Researcher: The target is the Clp protease adaptor ClpS from Bacteroidales, possibly a single domain of it: MSNHYFDKPDKGSNLEEKKEKTHSLILYNDDHNEYDFVIECLIDICNHAKCQAEQCTLIAHHNGKCDVKKGDLKTLDEMRNDLIIKGLNAEIVNNN

The starting binder is an antibody Fv: VH: QVQLQESGPGLVAPSQSLSITCTVSGFSLSRSTVNWVRQPPGKGLEWLGMIWGLGKTAYNSALKSRLSISKDNSKSQVFLKMNSLHTDDTARYYCARSKFMAIGYWGQGTTVTVSS VL: DIVLTQSPASLSASVGETVTITCRASGNIGIELAWYQQKQGKSPQLLVYYAIYLADGVPSRFSGSGSGTQYSLKINSLQPDDFGSYYCQHYWSTPYTFGGGTKLEIK

Predicted complex (target, then binder):
């Protein structure tokens, strides 16, 4: 049984959004993909702003992996599959 | 080894269009970003635009109405087209591949002179 | 559009000296700044990316620093091969822009 910290944006009806953020999409570094292409994929598939995608790609490059998106399993599974089609390494983990 | 080589017309008359072809090798255009940069004689560098691996483009805002960047991944070629040339467009034109979002690999450049 | 202002525009220094070139951005560009060296008659070459990281093969006597709107390129123990022009460039948002350049001349 694991505890998780509650990450809360200071906006409206956040309870449904927080419940939907039970999973994380993890991007793993690999030697086969160009740095700029990883950034492009995060922008296009995961709806990152450019600087968010750059930060995540840099973290993955240095630390081996990065949590690139939190959300519900169905939404993240679609993103994971799209990333895999592009040749990237991604997995979904349960935050609970 | 990464290589980029520009091929252009050399001399072009004012009001005409410029077409430059960048032929690349040693990397995949479908997964790499290519920039275009120019340098007028004796002057500094000017970013013209870029094309991402998936094909999205961005342009220098002052030149956007006259510029078009496209590519053919199967031929390993990137194209720069510029319309309505002025003598101020005389420059050395570079194509260059990004690395870590900066411009890491440069072609030799090709000189284009706009003159009557 | 973000304007990058380099200073000085030109600089003369002796072999062995330490020089610093600055780049100031008209708006926040975080760490999205690169430095390039261009020797006479040659294509530019990447020296520094993300403000502080050296490109492959660049000697450790080069260093970049800064964030936000103020950036510096420092060259320790200046060598004859360091003669040329230096440009900063941001890639924070399109359009990307270059600074006006700094010409480094060896005395």
């Amino acid at each position: 049984m694991s505890n998780h910290y509650f990450d809360k944006p200071d906006k409206g009806s956040n309870l449904e959004e927080k419940k939907e953020k039970t999973h994380s999409l993890i991007l793993y570094n690999d030697d086969h993909n160009e740095y700029d292409f990883v950034i492009e994929c995060l922008i296009d598939i995961c709806n990152h702003a450019k600087c968010q995608a750059e930060q995540c790609t840099l973290i993955a490059h240095h630390n081996g992996k990065c949590d690139v998106k939190k959300g519900d399993l169905k939404t993240l599974d679609e993103m994971r599959n799209d990333l895999i089609i592009k040749g990237l390494n991604a997995e979904i983990v349960n935050n609970n | 080894q990464v290589q980029l080589q520009e091929s252009g017309p050399g001399l072009v008359a004012p009001s005409q269009s410029l077409s430059i072809t960048c032929t690349v090798s040693g990397f995949s255009l479908s997964r790499s970003t290519v920039n275009w940069v120019r340098q007028p004689p004796g002057k500094g560098l000017e970013w013209l635009g870029m094309i991402w691996g998936l094909g999205k483009t961005a342009y220098n805002s002052a030149l956007k109405s006259r510029l078009s960047i496209s590519k053919d991944n199967s031929k390993s070629q990137v194209f720069l087209k510029m319309n309505s040339l002025h003598t101020d467009d005389t420059a050395r034109y570079y194509c260059a591949r990004s690395k870590f979002m900066a411009i890491g690999y440069w072609g030799q450049g090709t000189t284009v002179t706009v003159s009557s | 559009d973000i304007v990058l202002t380099q200073s000085p525009a030109s600089l003369s220094a002796s072999v062995g000296e330490t020089v610093t070139i600055t780049c100031r951005a008209s708006g926040n560009i975080g760490i999205e700044l690169a430095w390039y060296q261009q020797k006479q008659g040659k294509s530019p070459q990447l020296l520094v990316y993300y403000a502080i990281y050296l490109a492959d093969g660049v000697p450790s006597r080069f260093s970049g620093s800064g964030s936000g709107t103020q950036y510096s390129l420092k060259i320790n123990s200046l060598q004859p091969d360091d003669f040329g022009s230096y440009y900063c460039q941001h890639y924070w948002s399109t359009p990307y822009t270059f600074g006006g350049g700094t010409k480094l001349e060896i005395k």

Where do they meet?

Modeller: On a mostly helical surface. All structures and outcomes here are computed, and none is confirmed by measurement. H: and L: mark the antibody's heavy and light chains, target residues have no prefix, and numbering is sequential along each chain.

In CDR-H3, the backbones of H:Phe100 and H:Met101 hydrogen-bond to target Asp36, while in CDR-H2 those of H:Gly53 and H:Leu54 do the same with Glu40. H:Arg31 lies against Phe37, and the light chain meets Tyr35, Lys50 and Glu54. Each mutant is compared with its parent, the best design up to that point.

Researcher: What happens with H:p.Phe100Arg and L:p.Tyr50His?

Modeller: The mutant is less likely to bind, by the model, so the parent stays. H:Phe100 rests against Tyr35 and His61, whereas arginine keeps only the backbone bond to Asp36. In CDR-L2, L:Tyr50 packs and hydrogen-bonds with Tyr35 and Glu54, but the smaller histidine finds no lasting partner. H:Met101 also loses Glu54. Uncovering Tyr35 is a plausible cost, and either change could be responsible.

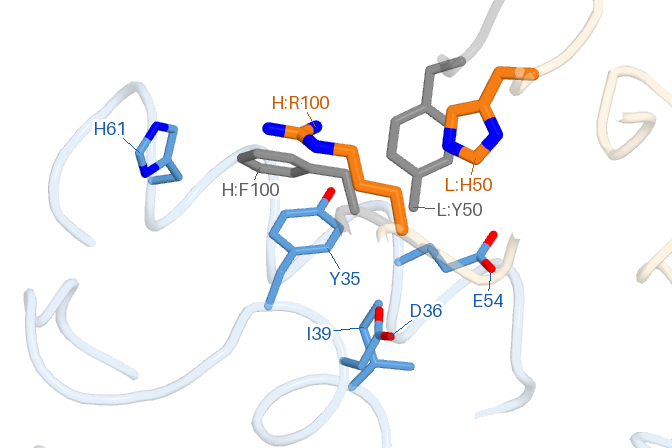
H:p.Phe100Arg and L:p.Tyr50His, with old side chains gray, new ones orange, and target residues, including Tyr35, Glu54 and His61, blue. Only one of the repeated predictions is pictured each time, with dashes for its possible hydrogen bonds; some don't hold up in repeat predictions, and the text doesn't count them.

Researcher: And H:p.Leu54Ser with H:p.Met101Gly?

Modeller: The model makes binding far less likely, and neither change is kept. In the parent, H:Leu54 covers Phe37 and Glu40, and H:Met101 fits against Asp36, Ile39 and Glu54. The mutant cannot be placed reliably, so its contacts are unknown. Stripping hydrophobic side chains from both loops probably leaves too little to seat them.

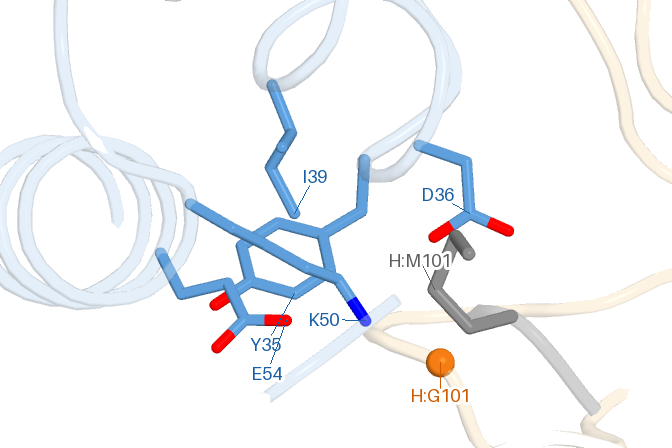
H:p.Met101Gly, with target Asp36, Ile39 and Glu54.

Researcher: How about L:p.Tyr53Phe and L:p.Thr94Asp?

Modeller: This mutant is more likely to bind, by the model, and becomes the parent. L:Tyr53 in CDR-L2 only grazes His62, while phenylalanine settles against both Leu58 and His62. Losing the hydroxyl may suit the nonpolar leucine. Position L:94 in CDR-L3 has no stable contact before or after. Elsewhere, H:Thr33 gains packing with Asp36, H:Trp52 reaches Ile39, and H:Ser98 hydrogen-bonds to Asp36. The contacts point toward the phenylalanine, but its effect is not isolated.

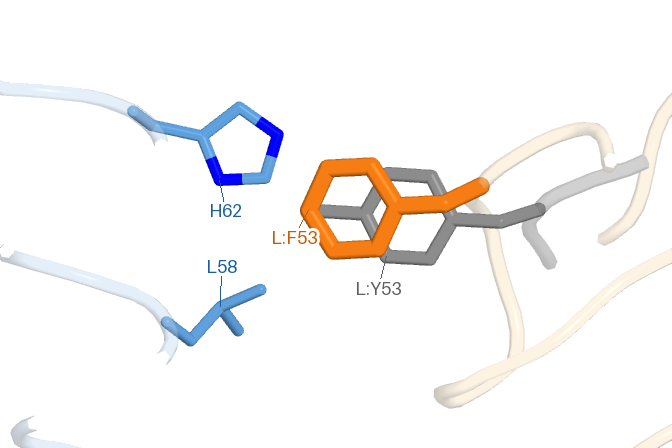
L:p.Tyr53Phe, with target Leu58 and His62.

Researcher: What do H:p.Leu54Met and L:p.Glu32Ser do?

Modeller: Together they raise the modelled likelihood of binding, and both carry forward. The longer, flexible methionine retains leucine's contacts with Phe37 and Glu40 and extends to Cys41 and Lys86. In CDR-L1, L:Glu32 forms a salt bridge with Lys50 but sits near the similarly charged Glu54. Serine gives up both the attraction and the repulsion, just brushing Glu54. Broader packing may explain the gain, while the net effect of removing the charge is unclear.

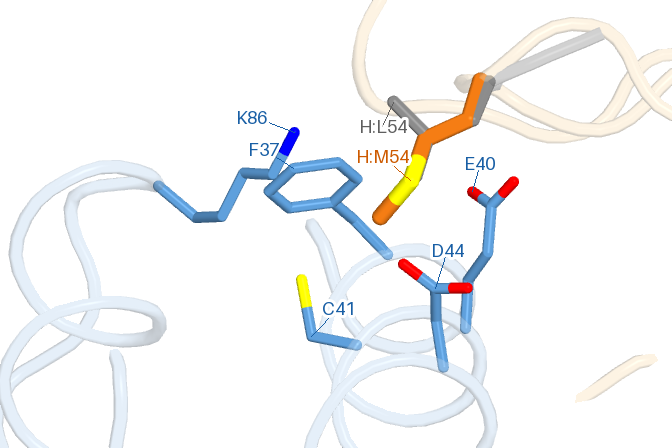
H:p.Leu54Met, with target Phe37, Glu40, Cys41 and Lys86.

Researcher: And H:p.Met54Tyr with L:p.Tyr96Gly?

Modeller: Binding becomes far less likely in the model, so the parent stands. Tyrosine holds on to Glu40 but loses Phe37, Cys41 and Lys86, suggesting that a rigid ring cannot follow this surface as methionine does. L:Tyr96 in CDR-L3 has only a glancing contact with Lys50, and glycine has no stable one, though removing the ring could also loosen the loop.

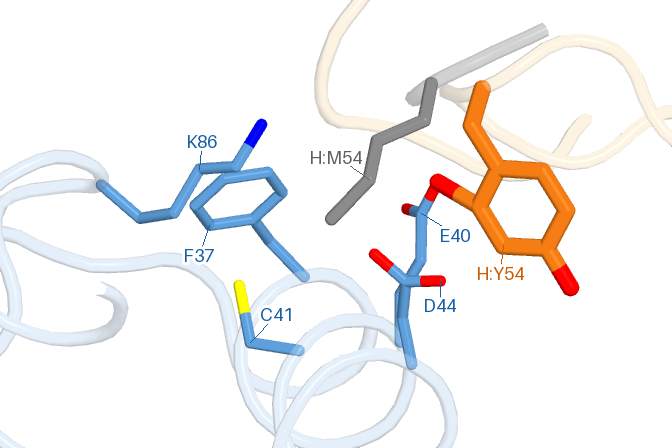
H:p.Met54Tyr, with target Phe37, Glu40, Cys41 and Lys86.

Researcher: What about H:p.Thr33Ile and H:p.Phe100Tyr?

Modeller: By the model, this mutant is more likely to bind, and it is the new parent. In CDR-H1, isoleucine gives up threonine's hydrogen bond to Asp36 but still packs there. H:Tyr100 keeps Tyr35, His61 and the backbone bond to Asp36, while shedding the contacts that the parent's phenylalanine makes with Thr57 and Leu58. H:Met54 gains Asp44. With these mixed gains and losses, the contacts do not readily explain the improvement.

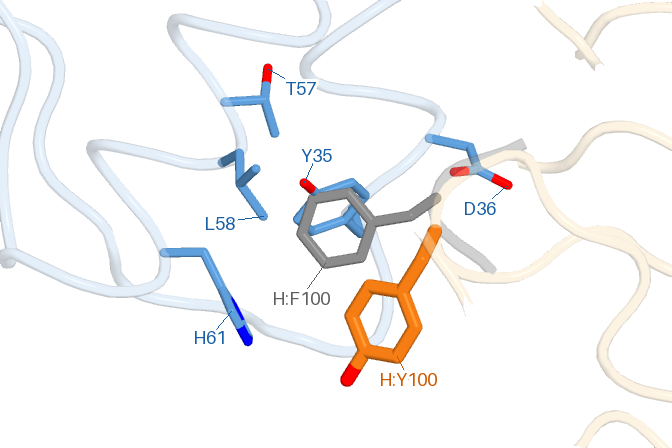
H:p.Phe100Tyr, with target Tyr35, Thr57, Leu58 and His61.

Researcher: How do H:p.Lys99Arg and H:p.Tyr100Phe fare?

Modeller: The mutant is about as likely to bind as the parent, by the model, and is not adopted. Either basic residue at H:99 merely skims Asp36, and either ring at H:100 lies against Tyr35 and His61. L:Tyr50 gains a hydrogen bond to Tyr35. The hydroxyl at H:100 thus seems dispensable, hinting that H:Ile33 matters to the previous gain, although the accompanying arginine prevents a clean comparison.

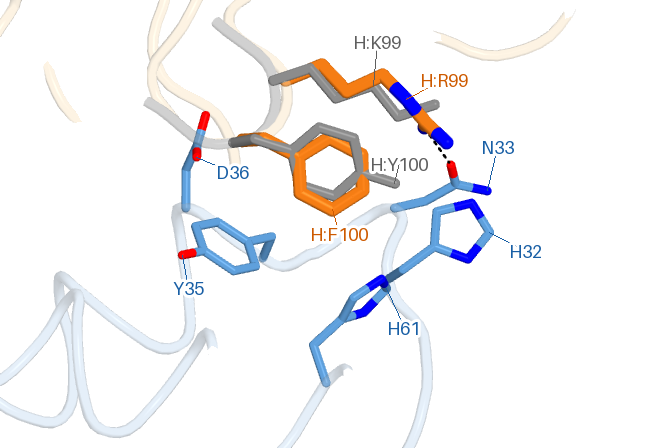
H:p.Tyr100Phe and H:p.Lys99Arg, with target Tyr35, Asp36 and His61.

Researcher: And H:p.Trp52Phe with L:p.Tyr91Arg?

Modeller: That pair is far less likely to bind, by the model, and is dropped. H:Trp52 in CDR-H2 spans Glu40 and Ile43, but the smaller phenylalanine reaches only Glu40. Arginine at L:91 in CDR-L3 preserves the backbone bond to Lys50, and the H:Lys99 backbone gains a bond to Asp36. Losing Ile43 or bringing positive charge near Lys50 could hurt, but the contact differences look modest for so large a fall.

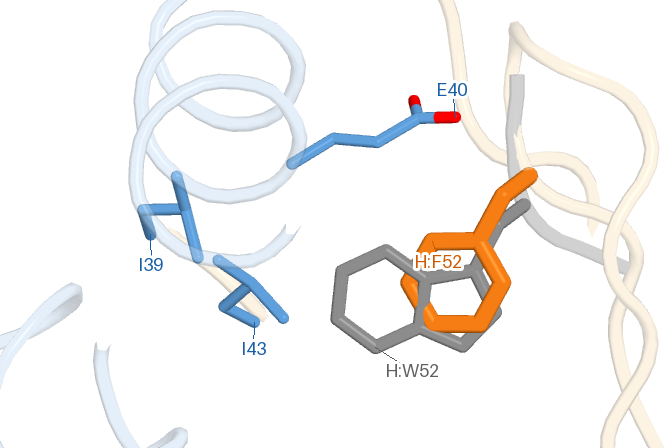
H:p.Trp52Phe, with target Ile39, Glu40 and Ile43.

Researcher: What comes of H:p.Gly55Asp and L:p.Tyr91Leu?

Modeller: The predicted likelihood of binding falls sharply, and the parent remains. There, H:Gly55 in CDR-H2 sits at the edge of Glu40, and L:Tyr91 bonds to Lys50 through its backbone. The mutant has no trustworthy bound arrangement to compare. Aspartate might repel Glu40 or strain the turn, and the L:91 ring might support its own loop.

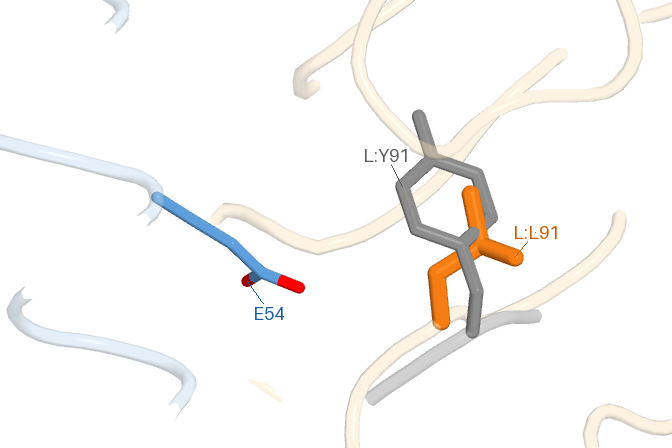
L:p.Tyr91Leu, with target Glu54.

Researcher: How about L:p.Ser32Asp and L:p.Tyr50Trp?

Modeller: The model finds binding about equally likely, so the parent is retained. Aspartate puts negative charge near Glu54, which serine only brushes. Tryptophan keeps Tyr35 and Leu58 but trades tyrosine's packing and hydrogen bond with Glu54 for contact with Ile39. L:Phe53 loses Leu58, while H:Met54 gains Lys86 and the H:Lys99 backbone bonds to Asp36. Both changes may be tolerated, or their effects may cancel.

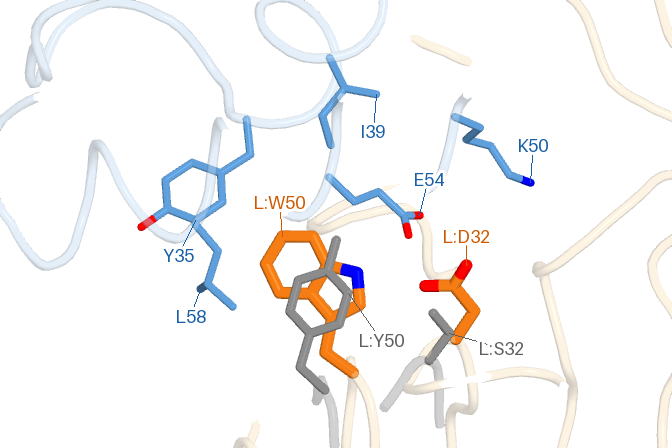
L:p.Tyr50Trp and L:p.Ser32Asp, with target Tyr35, Ile39, Glu54 and Leu58.

Researcher: And L:p.Phe53His with L:p.Ser93Gln?

Modeller: The modelled chance of binding hardly moves, and neither is kept. Histidine loses Leu58 and only grazes His62. Glutamine in CDR-L3 loses serine's faint contact with Lys50, and H:Met54 picks up Lys86. Packing at L:53 therefore looks less important than the earlier gain with phenylalanine suggests.

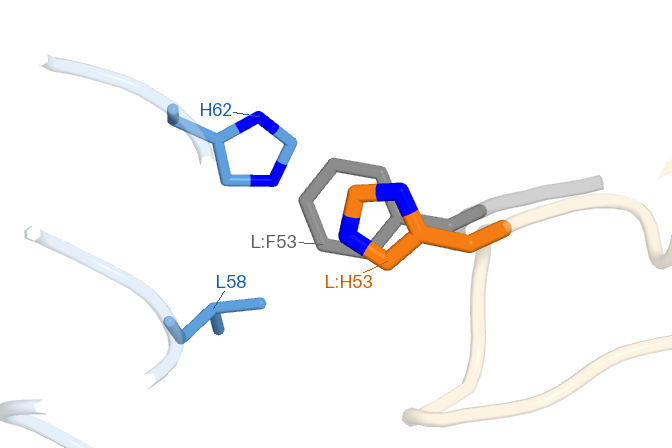
L:p.Phe53His, with target Leu58 and His62.

Researcher: What do H:p.Tyr100Leu and L:p.Tyr96Thr give?

Modeller: A mutant less likely to bind, by the model, which leaves the parent in place. Leucine keeps tyrosine's partners and adds Thr57, while threonine loses the light touch on Lys50. Other contacts slip: H:Met54 with Asp44, H:Met101's packing with Asp36, and L:Tyr50 with Tyr35. One or both replaced rings may help position the surrounding loops.

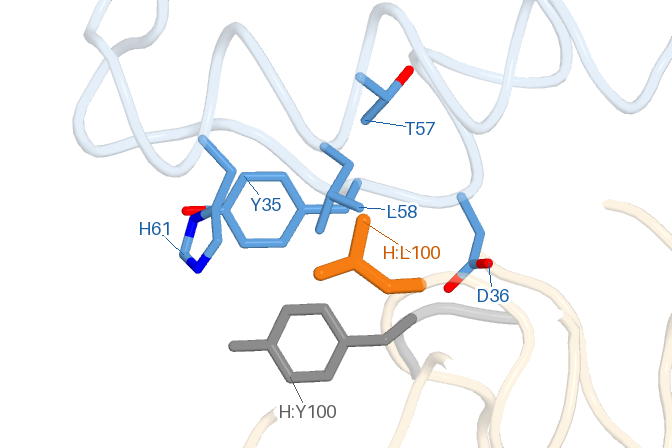
H:p.Tyr100Leu, with target Tyr35, Thr57 and His61.

Researcher: What about H:p.Ser98Arg and H:p.Tyr100Phe?

Modeller: By the model, binding is far less likely, and the parent stays. H:Ser98 in CDR-H3 scarcely meets Asp36, whereas arginine packs against it and forms a salt bridge. However, H:100 loses its backbone bond to Asp36, though its ring contacts persist and the H:Ile33 backbone gains such a bond. H:Met54 loses Cys41 and Asp44, and H:Arg31 loses its bond to the Lys86 backbone. Since phenylalanine appears acceptable at H:100 elsewhere, crowding by arginine is the likelier cause.

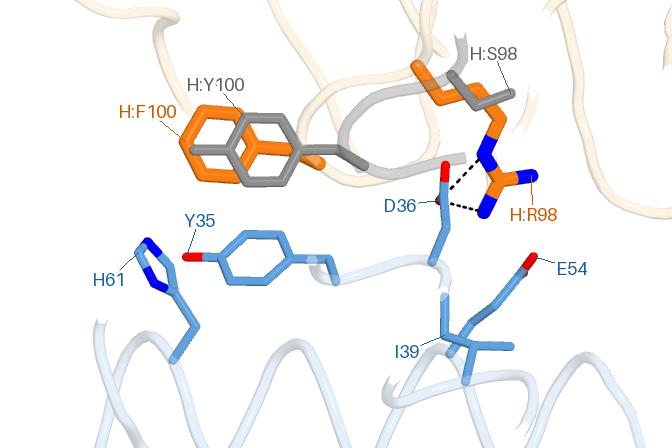
H:p.Tyr100Phe and H:p.Ser98Arg, with target Tyr35, Asp36 and His61.

Researcher: And L:p.Ser32Leu with L:p.Tyr50Glu?

Modeller: These make binding less likely in the model and are set aside. Leucine meets Glu54 more fully than serine does. Glutamate, though, loses tyrosine's hold on Glu54 and hardly reaches Tyr35 or Leu58, and L:Phe53 also leaves Leu58. As with histidine at L:50, losing a large aromatic face may be the cost, here compounded by an acid near Glu54.

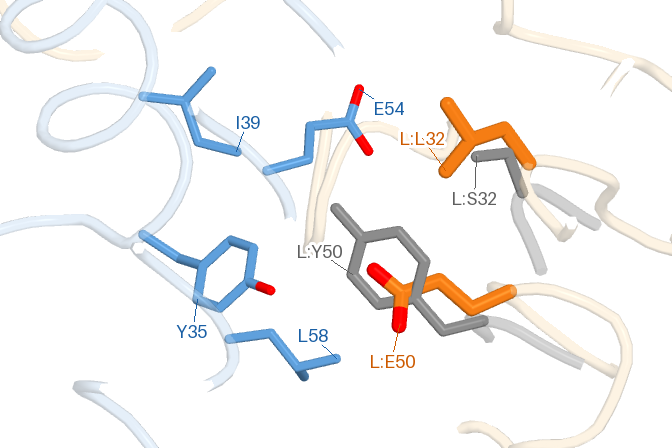
L:p.Tyr50Glu and L:p.Ser32Leu, with target Tyr35, Glu54 and Leu58.

Researcher: How do H:p.Gly53Ala and H:p.Ser98Arg fare?

Modeller: The mutant is far less likely to bind, by the model, and is not kept. Alanine preserves glycine's backbone bond to Glu40 and adds packing with Phe37. Arginine, like serine, only skims Asp36 here. These contacts do not explain the fall. Both mutants carrying H:Arg98 fare very poorly, which casts suspicion on it without clearing the alanine.

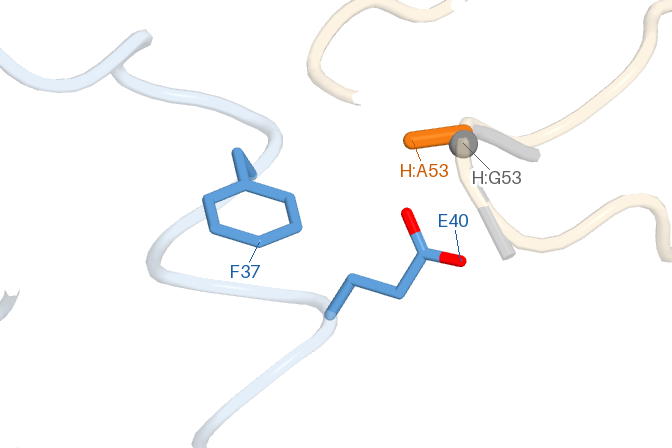
H:p.Gly53Ala, with target Phe37 and Glu40.

Researcher: Which design comes out best overall?

Modeller: The one carrying H:p.Thr33Ile, H:p.Leu54Met, H:p.Phe100Tyr, L:p.Glu32Ser, L:p.Tyr53Phe and L:p.Thr94Asp. By the model, it is far more likely to bind than the start, and its interface is predicted with confidence.

Its sequence is: VH: QVQLQESGPGLVAPSQSLSITCTVSGFSLSRSIVNWVRQPPGKGLEWLGMIWGMGKTAYNSALKSRLSISKDNSKSQVFLKMNSLHTDDTARYYCARSKYMAIGYWGQGTTVTVSS VL: DIVLTQSPASLSASVGETVTITCRASGNIGISLAWYQQKQGKSPQLLVYYAIFLADGVPSRFSGSGSGTQYSLKINSLQPDDFGSYYCQHYWSDPYTFGGGTKLEIK

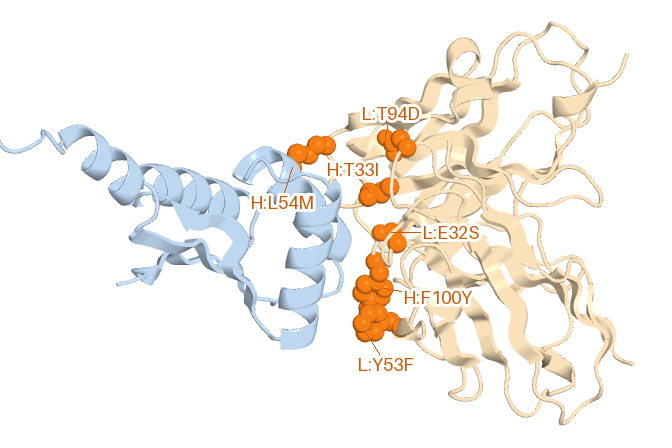
The whole final complex, with the target pale blue, the binder pale orange, and side chains that differ from the start as orange spheres.

Researcher: What does this target want from a binder?

Modeller: The predictions favor backbone hydrogen bonds to its acids, surrounded by hydrophobic packing. H:100 and H:101 anchor Asp36, and H:53 and H:54 anchor Glu40. Around them, the favored design has isoleucine at H:33 against Asp36, tryptophan at H:52 reaching Ile43, and flexible methionines at H:54, along Phe37 and Cys41, and at H:101, against Ile39. Target Tyr35 appears to prefer aromatic neighbours: phenylalanine or tyrosine at H:100, and tyrosine or perhaps tryptophan at L:50. Positions H:99, L:53 and L:93 look more forgiving.

Because the changes come in pairs, individual preferences remain inferences. With that caution, the predictions favor keeping the CDR-H2 glycines and the tyrosines at L:91 and L:96. They argue against shrinking H:54 and H:101 together, a ring at H:54, histidine or glutamate at L:50, and arginine at H:98 or H:100, even though the facing surface is acidic.